Tuning a nanobody against a Bacteroidales peptidyl-prolyl cis-trans isomerase

The target isomerase: MPQVDNTYKLRNQEFLQEYAQKPGVKIMFNGVMYREISKGNGPKPSPKSFVTVHYVGKLINGKVFDQTQKGRPATFRLNELITGWITSLREMPCGSRWEIVIPYNLGYGSRPSGPIKAFSTLIFDITLLDVR

The starting nanobody: QVQLQESGGGLVQAGGSLRLSCTTSGLTFSNYLISWFRQAPGEEREFVGAIVKLTGATDYADSVKGRFTISRDNAKNTFYLQMNSLKTEDTAVYYCAAMRWSGARIGQEYEYWGQGTQVTVSS

The two are predicted to dock like this:
């Protein structure tokens, strides 16, 4: 398994503290942070919902690790998602666009996933297009 | 339906370079993670590096960082592993692998594997 750089872990934790101070940032009970870019007025997802989204995911250095293509949104069942997404989506009215910052324990934790190294803070721009 | 085929393996002297290819077919519009793994005799399969098909984002094992580079040619559905400054410990069978991947999902596993190509680095 790859070795984890303790400096990187600290940088990702420091990003959370810095982000928490930005105007408009709200903090959920489990530490997920978010900022409403635009407000929707539709239903919020339930635990058994399917959600259709556009998103961009990036690391603290600005590297985009994943995104949907224009006109090709992704559909997920809530139970297949990382905890930070589940927590956020349960609070998002359909039609909303949020910036969401996910501490590593609510993302992939101490395990890498693709280009996402262990202990990464995850930053998503999510537009919730449909809830079913 | 998804098929992966490695090529470009061979014998090379330490300090030398080699480029492996992973030719793919059957990939859908879904995003994929394309990864290289290697396995030496009697050892467990080891992650070498990965590239996200749609974004080009990469990651590498510490043991190869700075020496190996993964790239893609989307027109040819081909992914490359450029290996520079080769060491005898890089000797292994190299595999490419693919999975549908999202940076938002849990429980993702590699679904497709190539046959492997032998790389032998002599001193």
């Amino acid at each position: 398994m790859p070795q984890v750089d303790n400096t990187y872990k600290l940088r990702n934790q420091e990003f959370l503290q810095e982000y928490a101070q930005k105007p408009g940032v709200k903090i959920m009970f489990n530490g997920v942070m978010y900022r409403e870019i635009s407000k929707g007025n539709g239903p919020k997802p339930s635990p058994k919902s399917f959600v259709t989204v556009h998103y961009v995911g990036k690391l603290i250095n600005g590297k985009v690790f994943d995104q949907t293509q224009k006109g090709r949104p992704a559909t997920f069942r809530l139970n297949e998602l990382i905890t930070g997404w589940i927590t956020s989506l349960r609070e998002m009215p359909c039609g909303s666009r949020w910036e969401i910052v996910i501490p590593y324990n609510l993302g992939y934790g101490s395990r890498p996933s693709g280009p996402i190294k262990a202990f990464s803070t995850l930053i998503f721009d999510i537009t919730l297009l449909d809830v079913r | 339906q998804v098929q992966l085929q490695e090529s470009g393996g061979g014998l090379v002297q330490a300090g030398g370079s080699l480029r492996l290819s992973c030719t793919t077919s059957g990939l859908t519009f879904s995003n994929y993670l394309i990864s290289w793994f290697r396995q030496a005799p009697g050892e467990e399969r080891e992650f070498v590096g990965a590239i996200v098909k749609l974004t080009g984002a990469t990651d590498y094992a510490d043991s190869v960082k700075g020496r190996f580079t993964i790239s893609r040619d989307n027109a040819k559905n081909t992914f490359y592993l450029q290996m520079n400054s080769l060491k005898t410990e890089d000797t292994a069978v190299y595999y490419c692998a693919a999975m549908r991947w999202s940076g938002a999902r849990i429980g993702q596993e590699y679904e497709y594997w190539g046959q492997g190509t032998q790389v032998t680095v002599s001193s």

The binder's CDR3 loop sits in a pocket lined by target Tyr55, Asp66, Phe76, Ile82, Trp85 and Tyr108, while CDR2 lies against target Phe65 and Pro115. Nothing here comes from an assay: all structures and effects on binding are computed predictions. Numbering runs sequentially along each chain, without an antibody scheme. Each mutant is built on, and compared with, the best design so far, called the template.

Q: Binder Ala57, in CDR2, rests on target Pro115. Does A57F improve binding over the template?

A: Yes, predicted binding improves, and A57F is kept. The ring holds on to target Pro115 and adds Leu59, Lys63 and Phe65, probably covering a largely nonpolar patch that alanine cannot span.

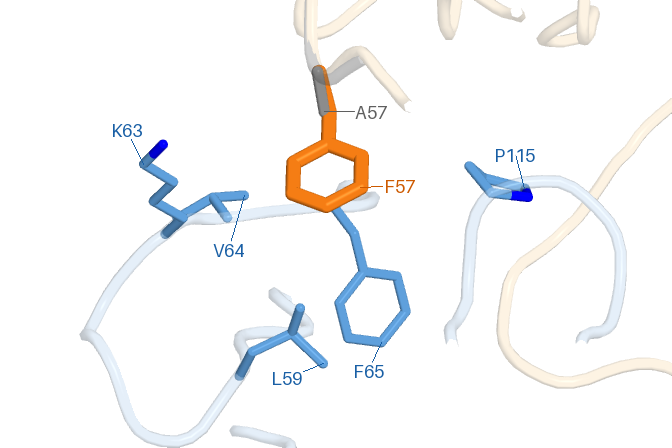
A57F, with the old side chain gray, the new one orange, and target Leu59, Lys63, Phe65 and Pro115 blue. Dashes in these pictures mark polar contacts in a single prediction; only those that persist from model to model count as bonds in the text.

Q: Binder Ala104, in CDR3, touches target Trp85 and hydrogen-bonds through its backbone to Ile82 and Tyr108. Does A104V help, or is it a liability?

A: It's a predicted liability. Valine also reaches target Tyr55, Phe76, Leu81 and Phe124, but binder Ser102 loses its hydrogen bond to target Tyr55. The branched side chain may crowd the pocket.

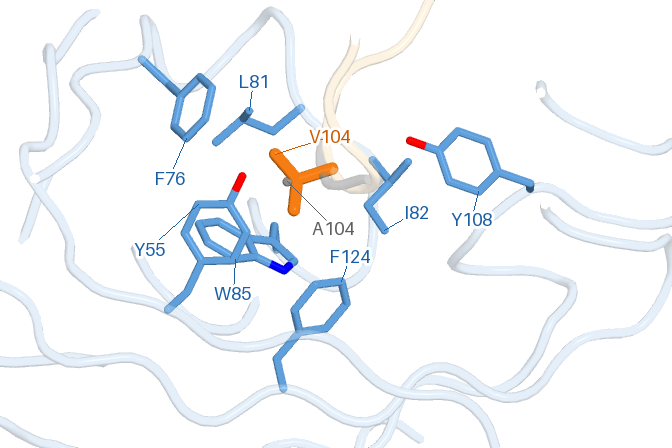
A104V among target Tyr55, Phe76, Leu81, Trp85 and Phe124.

Q: Binder Leu33, in CDR1, lies against target Gly114 and Pro115. Before I order L33D, does it hurt binding?

A: Yes, predicted binding suffers badly, and the mutant cannot be placed reliably on the target. Burying a charge against this uncharged loop is probably costly.

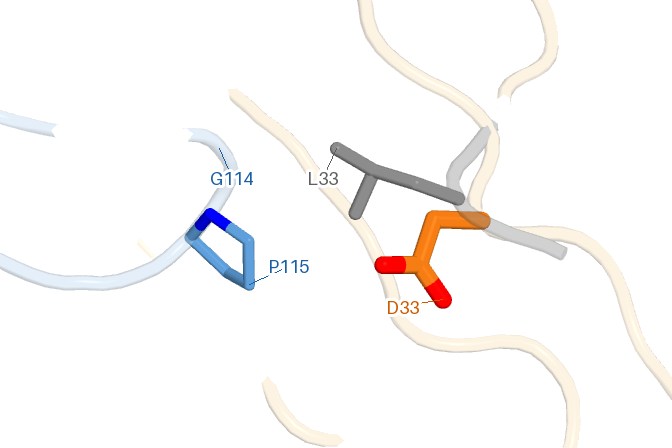
L33D beside target Gly114 and Pro115.

Q: Binder Thr55 (CDR2) hydrogen-bonds to the backbone of target Phe65 and touches Asp66 and Gln67; binder Ile106 (CDR3) meets target Glu80 and Ile82. Would dropping T55V with I106R mean missing a better binder?

A: Yes, the pair is predicted to bind better and joins the template. Binder Val55 trades the hydrogen bond for packing against target Val64 and Phe65. Binder Arg106 touches target Leu81 and hydrogen-bonds to the Asn79 backbone. Either valine's nonpolar surface or arginine's reach could explain the gain.

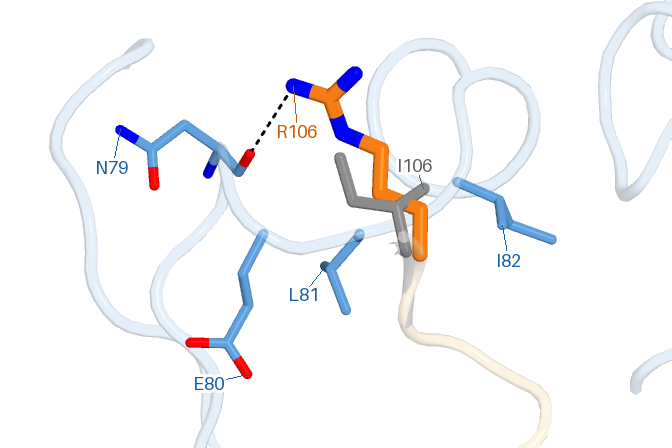
I106R beside target Asn79, Glu80, Leu81 and Ile82.

Q: Binder Phe57 covers the patch around target Phe65, and binder Trp101 (CDR3) touches target Phe65, Asp66 and Pro115. Does F57Y with W101R improve on the template?

A: No, predicted binding declines sharply, with no dependable bound structure. Putting a charge where a broad ring spans nonpolar residues is a plausible cause, though the substitutions are not separated.

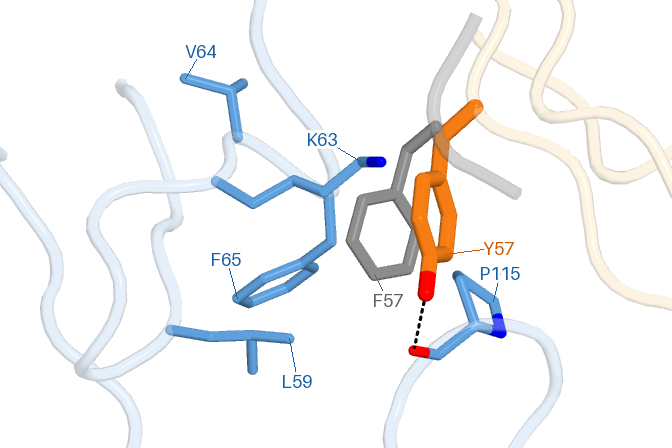
F57Y near target Leu59, Val64, Phe65 and Pro115.

Q: In CDR3, binder Ser102 hydrogen-bonds to target Tyr55 and Tyr108 and touches Phe76, while binder Arg106 engages target Asn79 through Leu81. Is S102Y with R106N a help or a liability?

A: A liability, the prediction says. Binder Tyr102 still touches target Phe76 but loses both hydrogen bonds, and binder Asn106 keeps only the backbone bond to target Glu80. Tyrosine may be too bulky, asparagine too short, or both.

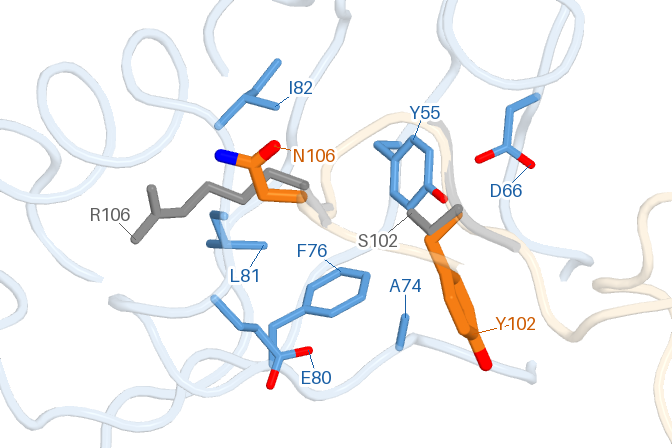
S102Y and R106N with target Tyr55, Phe76, Glu80 and Leu81.

Q: Binder Leu33 touches target Gly114 and Pro115, and binder Asp59 (CDR2) leans on the same proline. Before I order L33V with D59L, does the pair hurt?

A: No, it is predicted to help, and both substitutions carry forward. Binder Val33 stays on target Pro115, binder Ala50 now joins it, and binder Leu59 extends along target Pro115, Ile116 and Lys117. The fit around the proline may be snugger, but neither change can claim the credit alone.

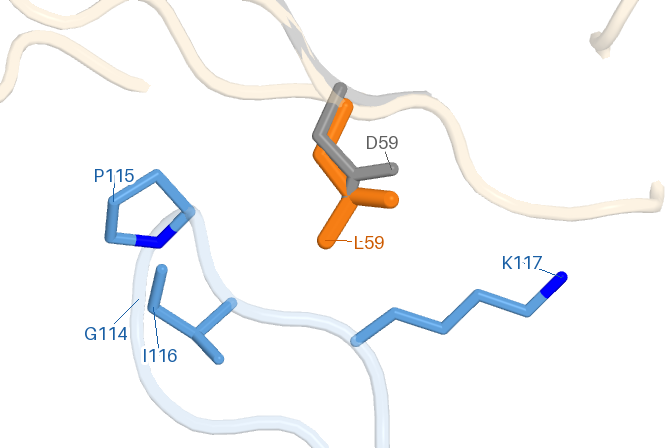
D59L beside target Pro115, Ile116 and Lys117.

Q: Binder Val52 (CDR2) sits on target Pro115, and binder Arg106 hydrogen-bonds to the target backbone from Asn79 to Leu81. Would dropping V52A with R106S cost me a better binder?

A: No, drop it; computed binding declines. Binder Ala52 and Ala50 lose the proline, while binder Ser106 bonds to target Glu80 but no longer to its neighbours. Both shorter side chains probably give up useful reach.

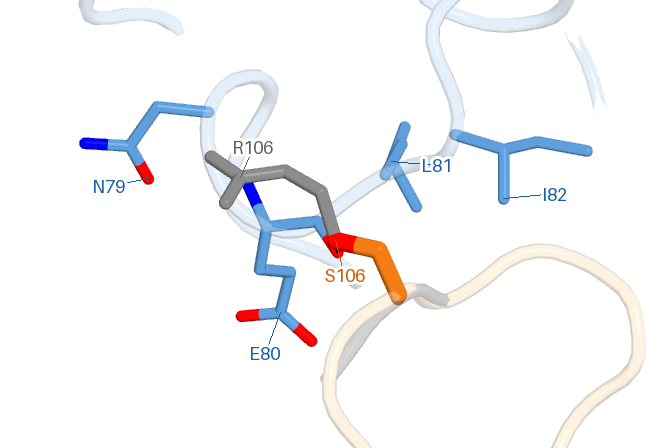
R106S beside target Asn79, Glu80, Leu81 and Ile82.

Q: Binder Phe57 spans target Phe65 and Pro115, and binder Leu59 follows target Pro115 through Lys117. Does F57A with L59D improve binding?

A: No, modelled binding falls steeply. Binder Asp59 forms a salt bridge with target Lys117, but binder Ala57 only grazes the patch. Given the earlier gain from A57F alone, the missing ring is the likelier cause.

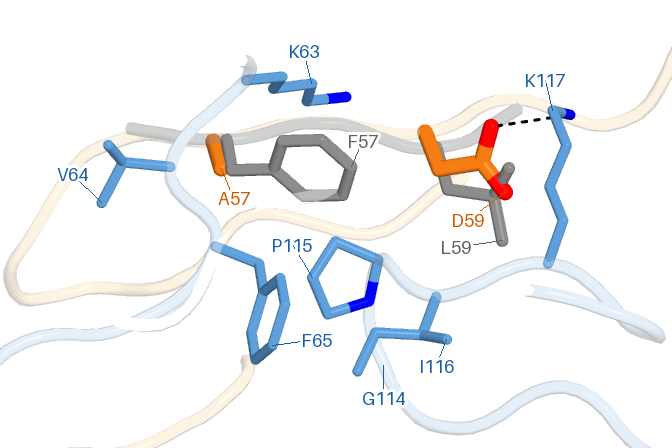
F57A and L59D with target Phe65, Pro115 and Lys117.

Q: The backbone of binder Gly103 (CDR3) hydrogen-bonds to target Asp66 and Tyr108, and binder Ala104 nestles against target Phe76 and Trp85. Is G103D with A104S an improvement or a liability?

A: It's predicted to be a severe liability, and no convincing complex emerges. Aspartate may crowd the loop and repel target Asp66, while serine brings a hydroxyl into an aromatic pocket.

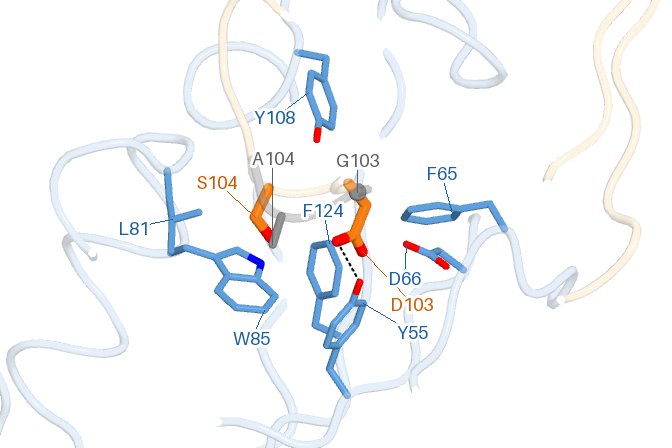
G103D and A104S among target Tyr55, Asp66, Trp85 and Tyr108.

Q: Binder Ser102 hydrogen-bonds to target Tyr55 and Tyr108. Before S102K goes on the order sheet, does it hurt?

A: Yes, predicted binding suffers greatly. Lysine loses both bonds and merely brushes target Phe76. This lone substitution suggests that a long, charged side chain cannot stand in for a small hydroxyl here.

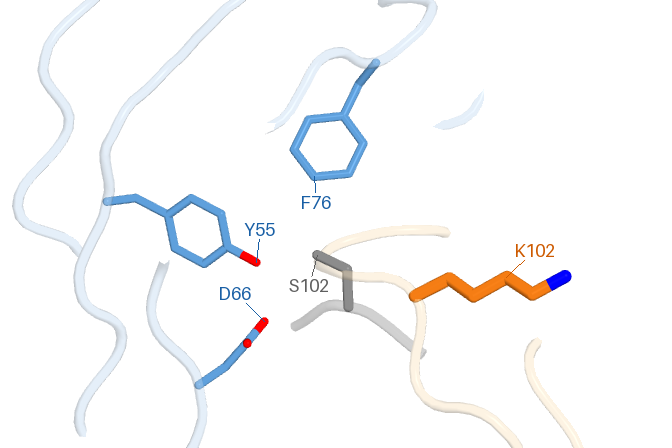
S102K near target Tyr55, Asp66 and Phe76.

Q: Binder Val52 contacts target Pro115, while binder Tyr110 (CDR3) skims target Gly114. Would skipping V52A with Y110M mean missing a better binder?

A: No, skip it; expected binding is far weaker. Binder Ala52 again loses the proline, and binder Met110 makes no lasting contact. Tyrosine's faint contact hardly explains so large a drop, though it might support the loop's shape.

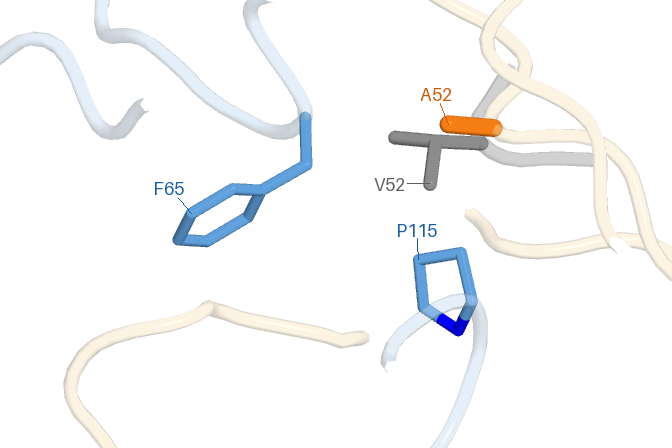
V52A near target Phe65 and Pro115.

Q: Binder Leu59 lies along target Pro115, Ile116 and Lys117, with binder Tyr110 just reaching target Gly114. Does L59V with Y110R beat the template?

A: No, predicted binding declines. Binder Val59 retains only the proline, and binder Arg110 finds no stable partner. Either the shorter reach or the loss of tyrosine could be responsible.

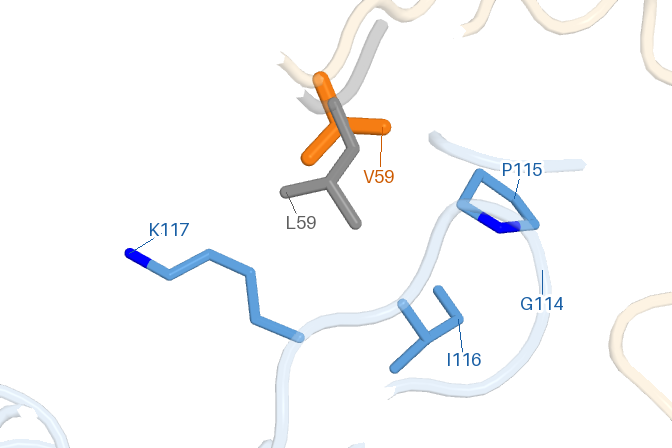
L59V beside target Pro115, Ile116 and Lys117.

Q: Binder Phe57 covers the patch around target Phe65, and binder Ser102 bonds to target Tyr55 and Tyr108. Does F57G with S102G help, or is it a liability?

A: It's a major liability in the prediction. Both glycines make only glancing contact. Ring packing and serine's hydrogen bonds vanish together, and the loops may also become floppier.

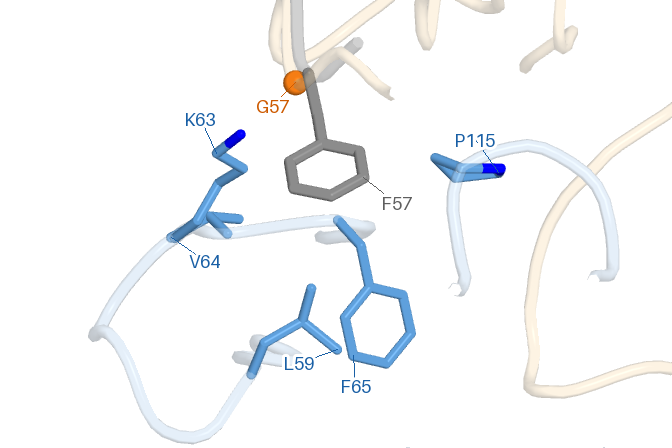
F57G near target Leu59, Val64, Phe65 and Pro115.

Q: Between them, binder Ser102 and Gly103 hydrogen-bond to target Tyr55, Asp66 and Tyr108. Before I order S102G with G103D, does it hurt?

A: Yes, computed binding suffers heavily, and the binder's placement becomes uncertain. Both mutants containing G103D behave this way, which suggests aspartate fits poorly, although neither tests it alone.

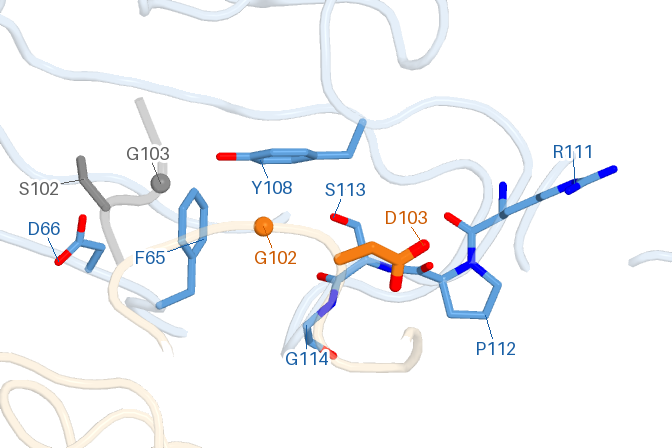
S102G and G103D, laid onto the template's pose, with target Phe65, Asp66 and Tyr108.

Q: Binder Phe57 and Trp101 both touch target Phe65 and Pro115, and the tryptophan also meets target Asp66 and Ile116. Would dropping F57Y with W101H lose a better binder?

A: No, drop it; predicted binding is much weaker. Binder Tyr57 keeps most of the ring's contacts, whereas binder His101 loses target Phe65 and Ile116. That points toward histidine's smaller ring, without clearing F57Y.

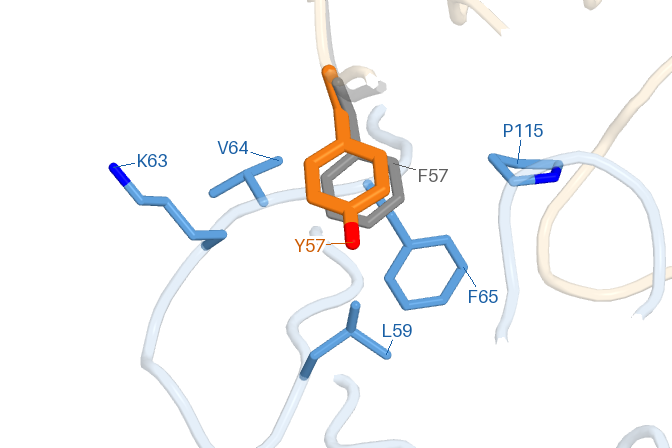
F57Y with target Leu59, Lys63, Phe65 and Pro115.

Q: Binder Phe29 (CDR1) has no persistent contact in the template, while binder Leu59 touches target Pro115, Ile116 and Lys117. Does F29D with L59D improve binding?

A: No, predicted binding is on a par, so the template stays. Binder Asp59 loses target Ile116 but forms a salt bridge with Lys117, which may compensate. Leucine therefore does not look essential here.

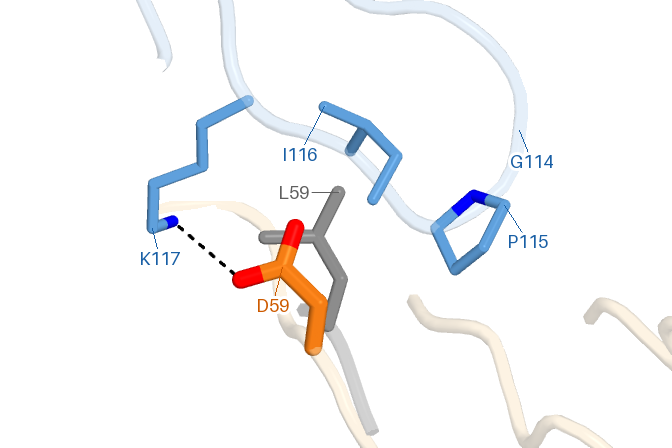
L59D beside target Pro115, Ile116 and Lys117.

The best design carries L33V, T55V, A57F, D59L and I106R, and is predicted to bind far better than the start.

Its sequence: QVQLQESGGGLVQAGGSLRLSCTTSGLTFSNYVISWFRQAPGEEREFVGAIVKLVGFTLYADSVKGRFTISRDNAKNTFYLQMNSLKTEDTAVYYCAAMRWSGARRGQEYEYWGQGTQVTVSS

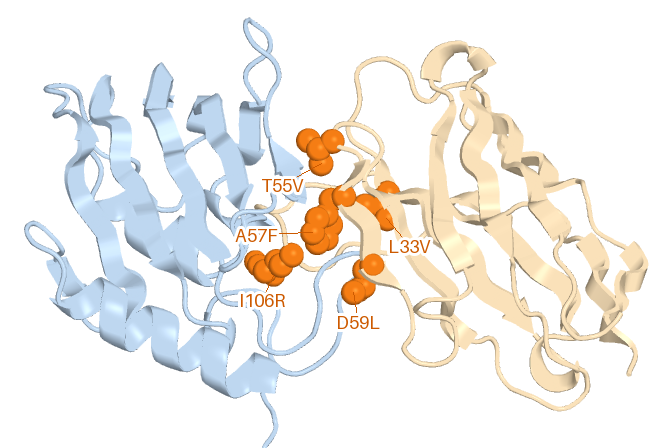
The final complex, with the target pale blue, the binder pale orange and the substituted side chains as orange spheres.

The predictions favor a binder that covers target Phe65 and Pro115 with nonpolar side chains. Binder Phe57 has the clearest support, while the case for Val33, Val52, Val55 and the large ring of Trp101 rests on paired substitutions. Binder position 59 appears to accept leucine or aspartate, both able to reach target Lys117.

In the pocket, they favor small residues: binder Ser102 for its hydroxyl, Gly103 for its close backbone bonds and Ala104 for its compact fit. At the rim, a long hydrogen-bond donor such as binder Arg106 seems to suit the target's backbone. They argue against aspartate at binder position 33 and probably 103, bulk at 102 through 104, shrinking the rings at 57 and 101, and, more tentatively, replacing binder Tyr110.